# Designing a minibinder for a bacterial CBS domain protein

The target is a CBS domain-containing protein from Gammaproteobacteria: MLVSDYMSSTPITVQQEDNYDLAFEIMEKKNMHHLPVVDNENQVVGIVTRRDLQLAARYFKEAPVEIAEVMHTPVYTTNANTPLASAAKQMNDNRIGCLPVIGDDKIVAGMLTETDLIRALSDLLDS

The starting design is an 84-residue minibinder: QSLIAKLFEKAKEFMEKNPEFKEELKEFLKDDNDGEFEELFEILMFFADNDDDDDDDYYDKLERIFMRIVAKFLIFMEEIKEQQ

Here is the predicted structure of the unmutated complex.
């Protein structure tokens, strides 16, 4: 099994200069828990989580705070052709809930999440 | 939540059908756990005794510990299939 077998392709992203309210709105409307943060060249520079945004909303309220101020850095990434077990090990070893999937130039190509790992394990248990 | 419940039932059925793997899996899950499996069990017992779901920090911890176990189980299953 490869990362590409379970990842979400063409993920929704946010820019690091965007207001955190945009990320929060996207997560609520799409029922998402993580968003990759990209720069002007569409390279992954961070990740923002629903919990981070909930805490930011309590602390900053309606202040205009950029995503760069609340995102996680450094960000761990993976590739589409990486074995899924290797990506799962990376997530486990670093205690992270998702991995942006990137191409050769660090441009985001997909997203691998905990839900994807649950589906992968479920499929293996059925075989 | 429903997905997690289904995964739990499938894992139970798998271990019942494959009792020889049960002990290997327990040892595999313990190697990197640092007591997280015992911690998960204690947290789940605490929630079973309390109908209080207000602690967001506890819920985050539970999810992280559970997903570490899922990841270890996935790694274990891939290694066993490669041995065949």
């Amino acid at each position: 099994m490869l990362v590409s077998d379970y990842m979400s392709s063409t993920p929704i992203t946010v820019q690091q200069e965007d207001n955190y309210d945009l990320a929060f709105e996207i997560m609520e409307k799409k029922n998402m828990h993580h968003l990759p943060v990209v720069d002007n060249e569409n390279q992954v520079v961070g990740i923002v989580t629903r919990r981070d945004l909930q805490l930011a909303a309590r602390y900053f309220k309606e202040a205009p705070v950029e995503i760069a101020e609340v995102m996680h850095t450094p960000v761990y990434t993976t590739n589409a052709n990486t074995p899924l077990a290797s990506a799962a090990k990376q997530m486990n070893d670093n205690r992270i809930g998702c991995l942006p999937v990137i191409g050769d130039d660090k441009i985001v190509a997909g997203m691998l999440t905990e839900t994807d790992l649950i589906r992968a394990l479920s499929d293996l248990l059925d075989s | 939540q429903s997905l997690i419940a289904k995964l739990f039932e499938k894992a139970k059925e798998f271990m019942e059908k494959n009792p020889e793997f049960k002990e290997e899996l327990k040892e595999f899950l313990k190697d990197d756990n640092d007591g997280e499996f015992e911690e998960l069990f204690e947290i789940l017992m605490f929630f079973a005794d309390n109908d209080d779901d207000d602690d967001d920090d506890y819920y985050d911890k539970l999810e992280r510990i559970f997903m570490r176990i899922v990841a270890k189980f996935l790694i274990f299953m891939e290694e066993i299939k490669e041995q065949q």

The site lies mainly on two helical stretches of the target, Leu84 to Asn92 and Glu114 to Asp126, with Met1, Arg51, Arg95 and Ser127 nearby. All structures and binding outcomes here are computed predictions, not measurements. Each design is made from, and compared with, the best one so far, called the template.

## The end of helix 4

What does E78I do to the starting design? Glu78, on binder helix 4, has no contacts to report, because the model cannot place the starting binder with confidence. Predicted affinity rises sharply, and this design becomes the template. Ile78 rests against target Met1, Leu84 and Ala85, a nonpolar patch that probably welcomes a hydrocarbon side chain where burying a charge would be costly.

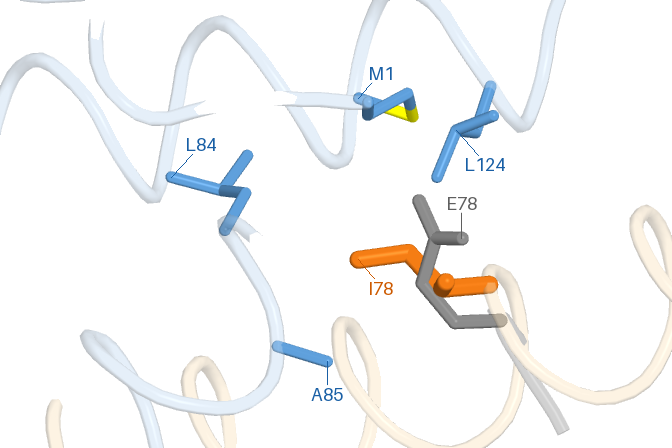
E78I beside target Met1, Leu84, Ala85 and Leu124, with the old side chain gray, the new one orange and target residues blue. Throughout, dashed lines are the polar contacts of just the one model drawn; the text counts only contacts that most of the models share.

How does I75W fare one turn away? Ile75 lies against target Ala85, Ala88 and Lys89. The mutation is predicted to be strongly deleterious and is dropped. The binder no longer has a reliable pose, perhaps because tryptophan is too bulky for a spot where the helices sit close together.

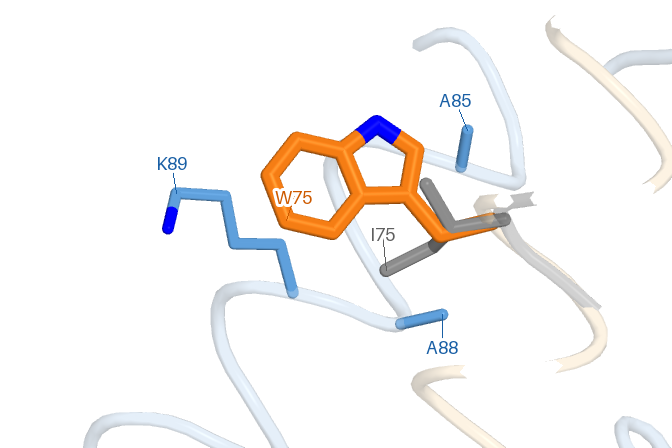
I75W with target Ala85, Ala88 and Lys89.

## Helix 1 and the middle of helix 4

What happens with K10S/A71I? Lys10, on helix 1, touches target Leu125, hydrogen-bonds to Ser122 and forms a salt bridge with Asp126, while Ala71 touches target Asn92. The pair is expected to help, and both mutations join the template. Ser10 keeps the Leu125 contact and hydrogen-bonds to Asp126. Ile71 now reaches target Ala88 and Leu117 too, plausibly filling space that alanine leaves empty, although either mutation could explain the gain.

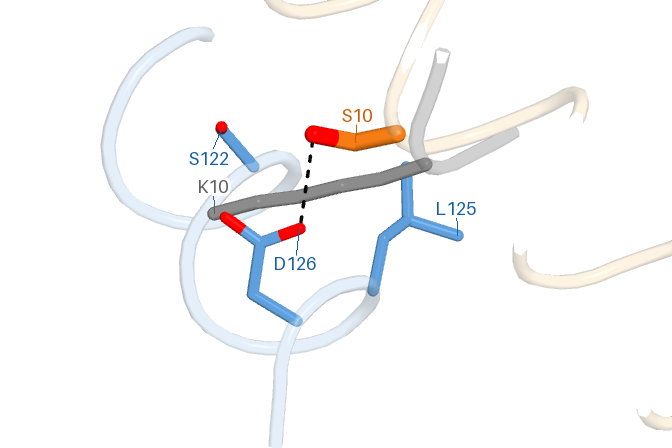
K10S with target Ser122, Leu125 and Asp126.

Does the added hydroxyl of F14Y matter? Phe14 leans on target Leu125. The design is predicted to bind more tightly, so Tyr14 is carried forward. It touches the same leucine, leaving the gain without a clear local explanation. Elsewhere, binder Arg68 picks up a backbone hydrogen bond with target Asn92 and binder Ile75 regains contact with Ala88, suggesting a small shift in pose.

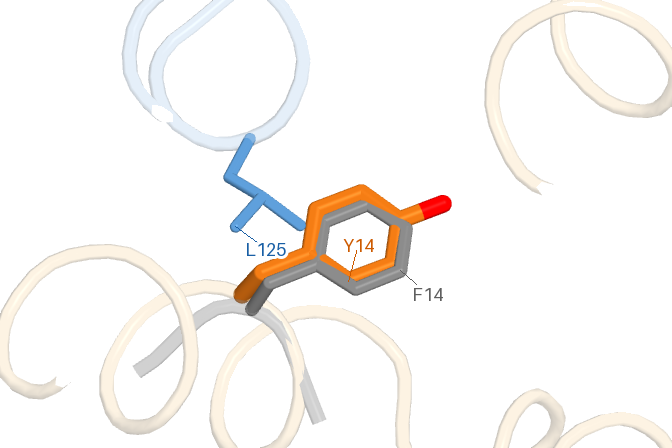
F14Y with target Leu125.

What about L7M/S10K? Leu7 nestles against target Ile118 and Leu121, and Ser10 meets Leu125 and Asp126. Predicted affinity falls, and the template stands. Met7 adds a contact with target Ser122 and Lys10 restores the salt bridge, but binder Leu3 leaves target Thr115. Helix 1 may be sitting less well.

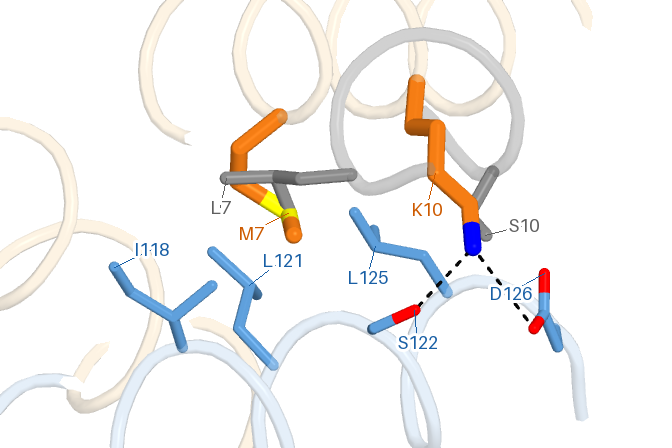
L7M/S10K with target Ile118, Leu121, Ser122, Leu125 and Asp126.

And S10K alone, replacing the serine that hydrogen-bonds to target Asp126? It is predicted to be deleterious, so Ser10 stays. Lysine bonds to target Ser122 and Asp126, yet binder Leu3 loses Thr115 and Leu7 loses Ile118. The long side chain seems to gain its salt bridge at the expense of packing earlier in the helix.

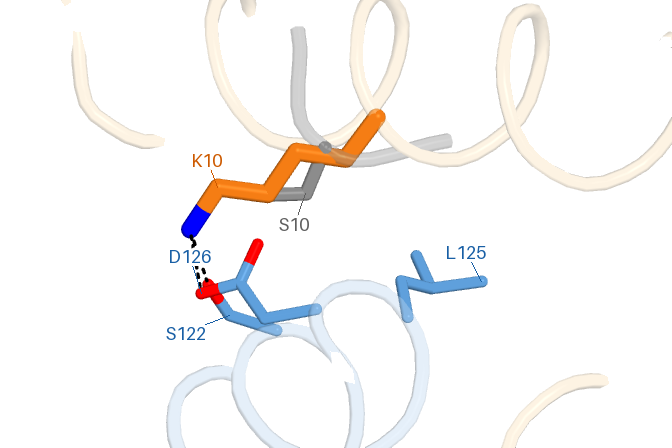
S10K with target Ser122, Leu125 and Asp126.

How does the combination S10K/R68S behave? Ser10 bonds to target Asp126, while Arg68 packs against Asn92, shares a backbone hydrogen bond with it and lies near the like-charged Arg95. This design ranks far lower than the template. Lys10 bonds as before, and Ser68 hydrogen-bonds to Asn92 without packing against it. Since the drop exceeds that of S10K alone, arginine's packing probably outweighs any repulsion.

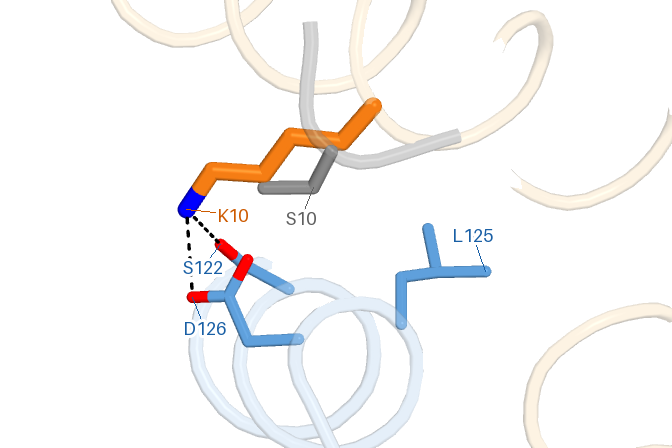
S10K with target Ser122, Leu125 and Asp126.

## Along the target's C-terminal helix

What comes of L3A/A11I? Leu3 covers target Thr115 and Ile118, whereas Ala11 only grazes Leu125. The pair is expected to hurt and is set aside. Ile11 now meets Leu125, but Ala3 has no lasting contact and binder Leu7 slips off Ile118. Lost packing near the start of helix 1 is a plausible cause, though neither mutation is tested alone.

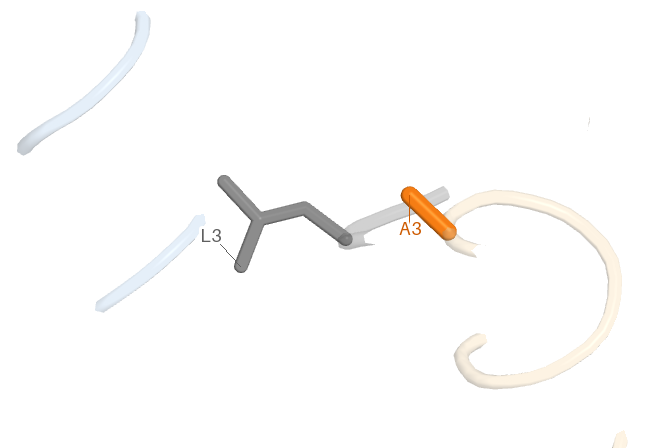
L3A, with the old binder laid onto the new pose and no target residue near enough to draw.

How does the interface respond to Y14E? Tyr14 rests on target Leu125. Predicted affinity falls steeply, and tyrosine is retained. Glu14 finds no steady partner, binder Ser10 loses its bond to Asp126, and binder Lys6 and Leu7 move onto Leu125. A charged group is a poor cover for leucine, and helix 1 appears to shift without the ring.

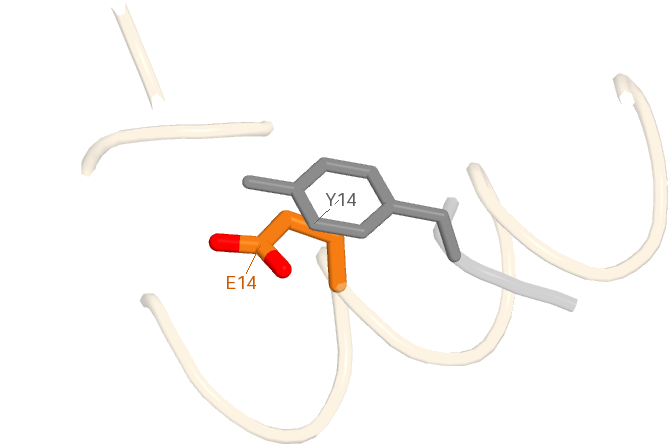
Y14E, with the old binder laid onto the new pose and no target residue near enough to draw.

What does L7F do where leucine contacts target Ile118 and Leu121? The design is predicted to bind much more weakly, so Leu7 stays. Phe7 keeps Leu121 but trades Ile118 for Leu125, and on binder helix 4, Arg68 and Lys81 each lose a hydrogen bond to the target. The rigid ring may be too large to fit without moving the whole binder.

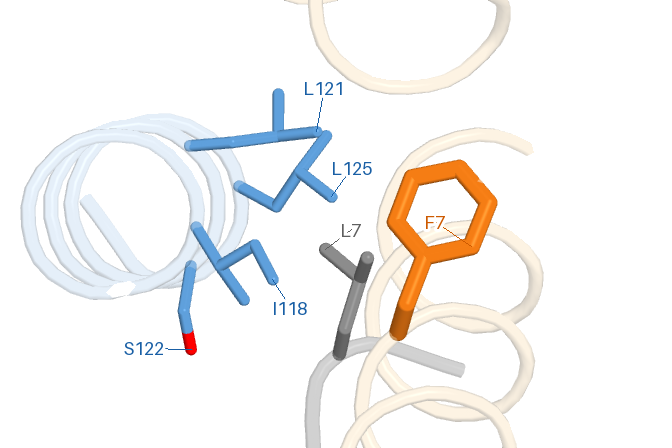
L7F with target Ile118, Leu121, Ser122 and Leu125.

What is the effect of L7M/A11I? Leu7 spans target Ile118 and Leu121, with Ala11 just brushing Leu125. The design ranks lower and is not kept. Ile11 again reaches Leu125, but Met7 holds only Leu121, and binder Lys81 loses its bond to the backbone of target Ser127. Either substitution might disturb the fit.

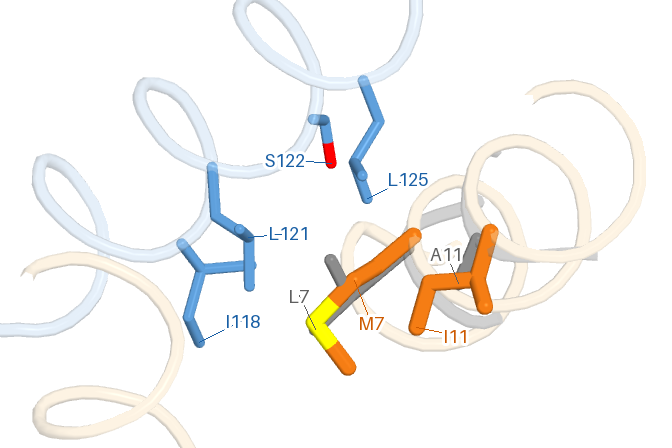
L7M/A11I with target Ile118, Leu121, Ser122 and Leu125.

## The length of helix 4

How does M67N/K81W fare? Met67 lies against target Glu114 and Ile118, while Lys81 touches Leu124 and hydrogen-bonds to both Leu124 and Ser127. The pair is predicted to be deleterious, leaving the template unchanged. Asn67 bonds to Glu114 but gives up Ile118, and Trp81 makes no stable contact. One new hydrogen bond probably cannot repay the losses at both positions.

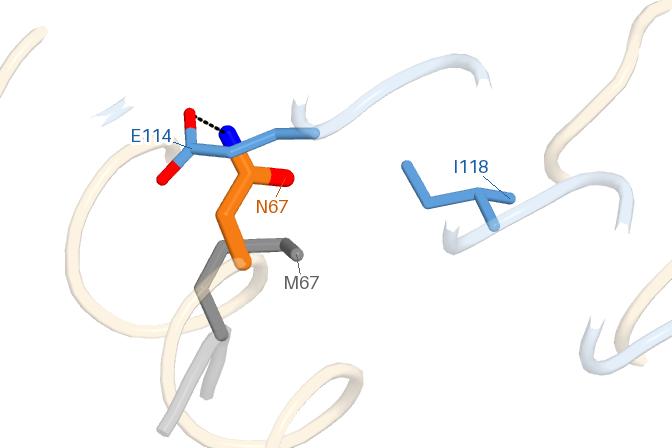
M67N with target Glu114 and Ile118.

What follows from D60S/I71V? Asp60 forms a salt bridge with target Arg51, and Ile71 contacts Ala88, Asn92 and Leu117. Predicted affinity falls, so neither mutation is adopted. Ser60 has no steady partner, and the shorter Val71 no longer reaches Leu117. Either loss could account for the result.

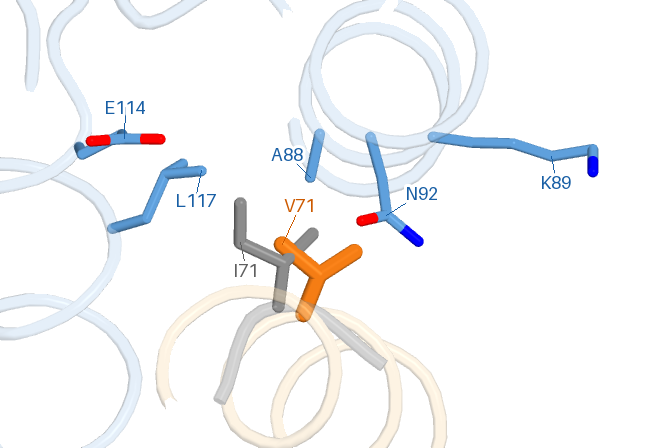
I71V with target Ala88, Lys89, Asn92, Glu114 and Leu117.

## Around target Ile118 and Leu121

How does L7V/S10D compare? Leu7 sits on target Ile118 and Leu121, and Ser10 bonds to Asp126. The pair is expected to hurt badly and is discarded. Val7 keeps both contacts and adds target Ser122, while Asp10 places a negative charge beside Asp126. Repulsion is a likely contributor, though valine may share the blame.

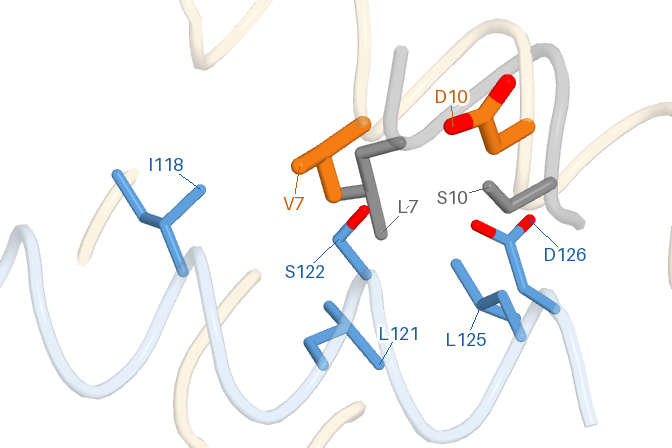
L7V/S10D with target Ile118, Leu121, Ser122, Leu125 and Asp126.

What about L7I/V70T? Leu7 packs against target Ile118 and Leu121, which Val70 only skims. The design is predicted to bind more weakly, and the template holds. Ile7 adds Ser122 and Thr70 remains peripheral, but binder Leu3 loses Thr115 and Lys81 loses its bond to the Ser127 backbone. Isoleucine's different branching or threonine's polarity may nudge the pose.

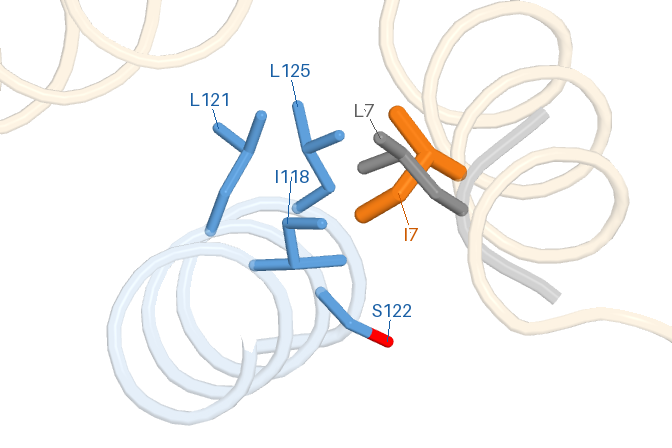
L7I with target Ile118, Leu121, Ser122 and Leu125.

What happens with L3F/L74K? Leu3 touches target Thr115 and Ile118, and Leu74 sits among Leu117, Ala120 and Leu121. This design ranks far lower, and the model can no longer place it confidently. Burying lysine among nonpolar residues is the likelier problem, but the effect of Phe3 cannot be separated.

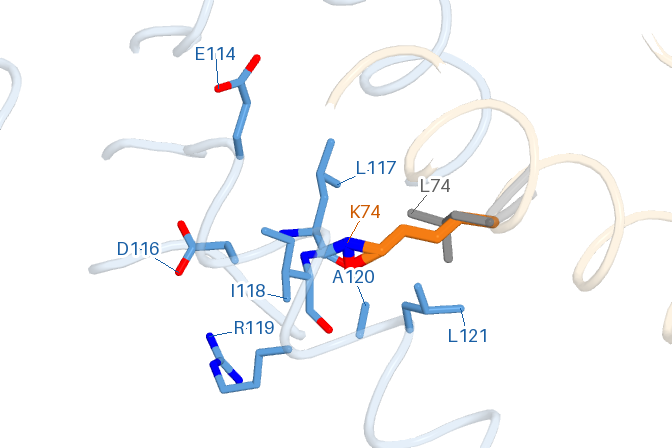
L74K with target residues including Leu117, Ile118, Ala120 and Leu121.

## What this target wants

The best design carries K10S/F14Y/A71I/E78I, ranks far higher than the start and has a confidently predicted interface: QSLIAKLFESAKEYMEKNPEFKEELKEFLKDDNDGEFEELFEILMFFADNDDDDDDDYYDKLERIFMRIVIKFLIFMIEIKEQQ

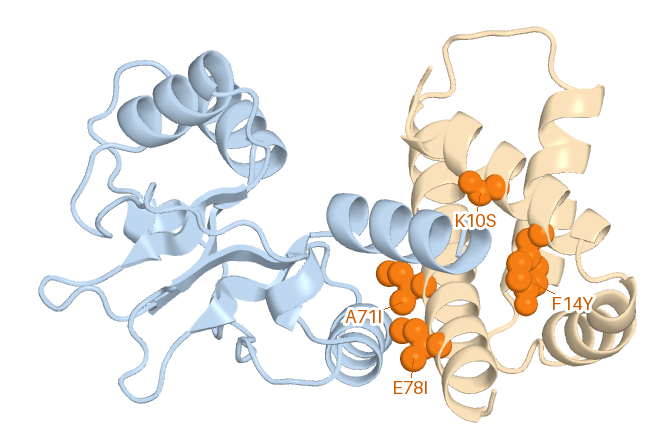
The final complex, with the target pale blue, the binder pale orange and side chains that differ from the start as orange spheres.

The predictions favor a nonpolar face on binder helix 4, with Ile71, Leu74, Ile75 and Ile78 covering target Met1, Ala85, Ala88, Leu117 and Leu121. Isoleucine at 78 has the clearest support. Around this core, the favored design keeps Met67 against target Ile118, Arg68 against Asn92, Asp60 paired with Arg51 and Lys81 bonded to the target's C-terminal end, though these are probed only in double mutants.

On binder helix 1, the predictions favor leucines at 3 and 7 over target Ile118, a small, neutral serine at 10 beside Asp126, and tyrosine at 14 on Leu125. They argue against large aromatics at 7 and 75 and against charged residues at 10, 14, 78 and probably 74. A new salt bridge or hydrogen bond is not expected to help if it costs nonpolar packing elsewhere.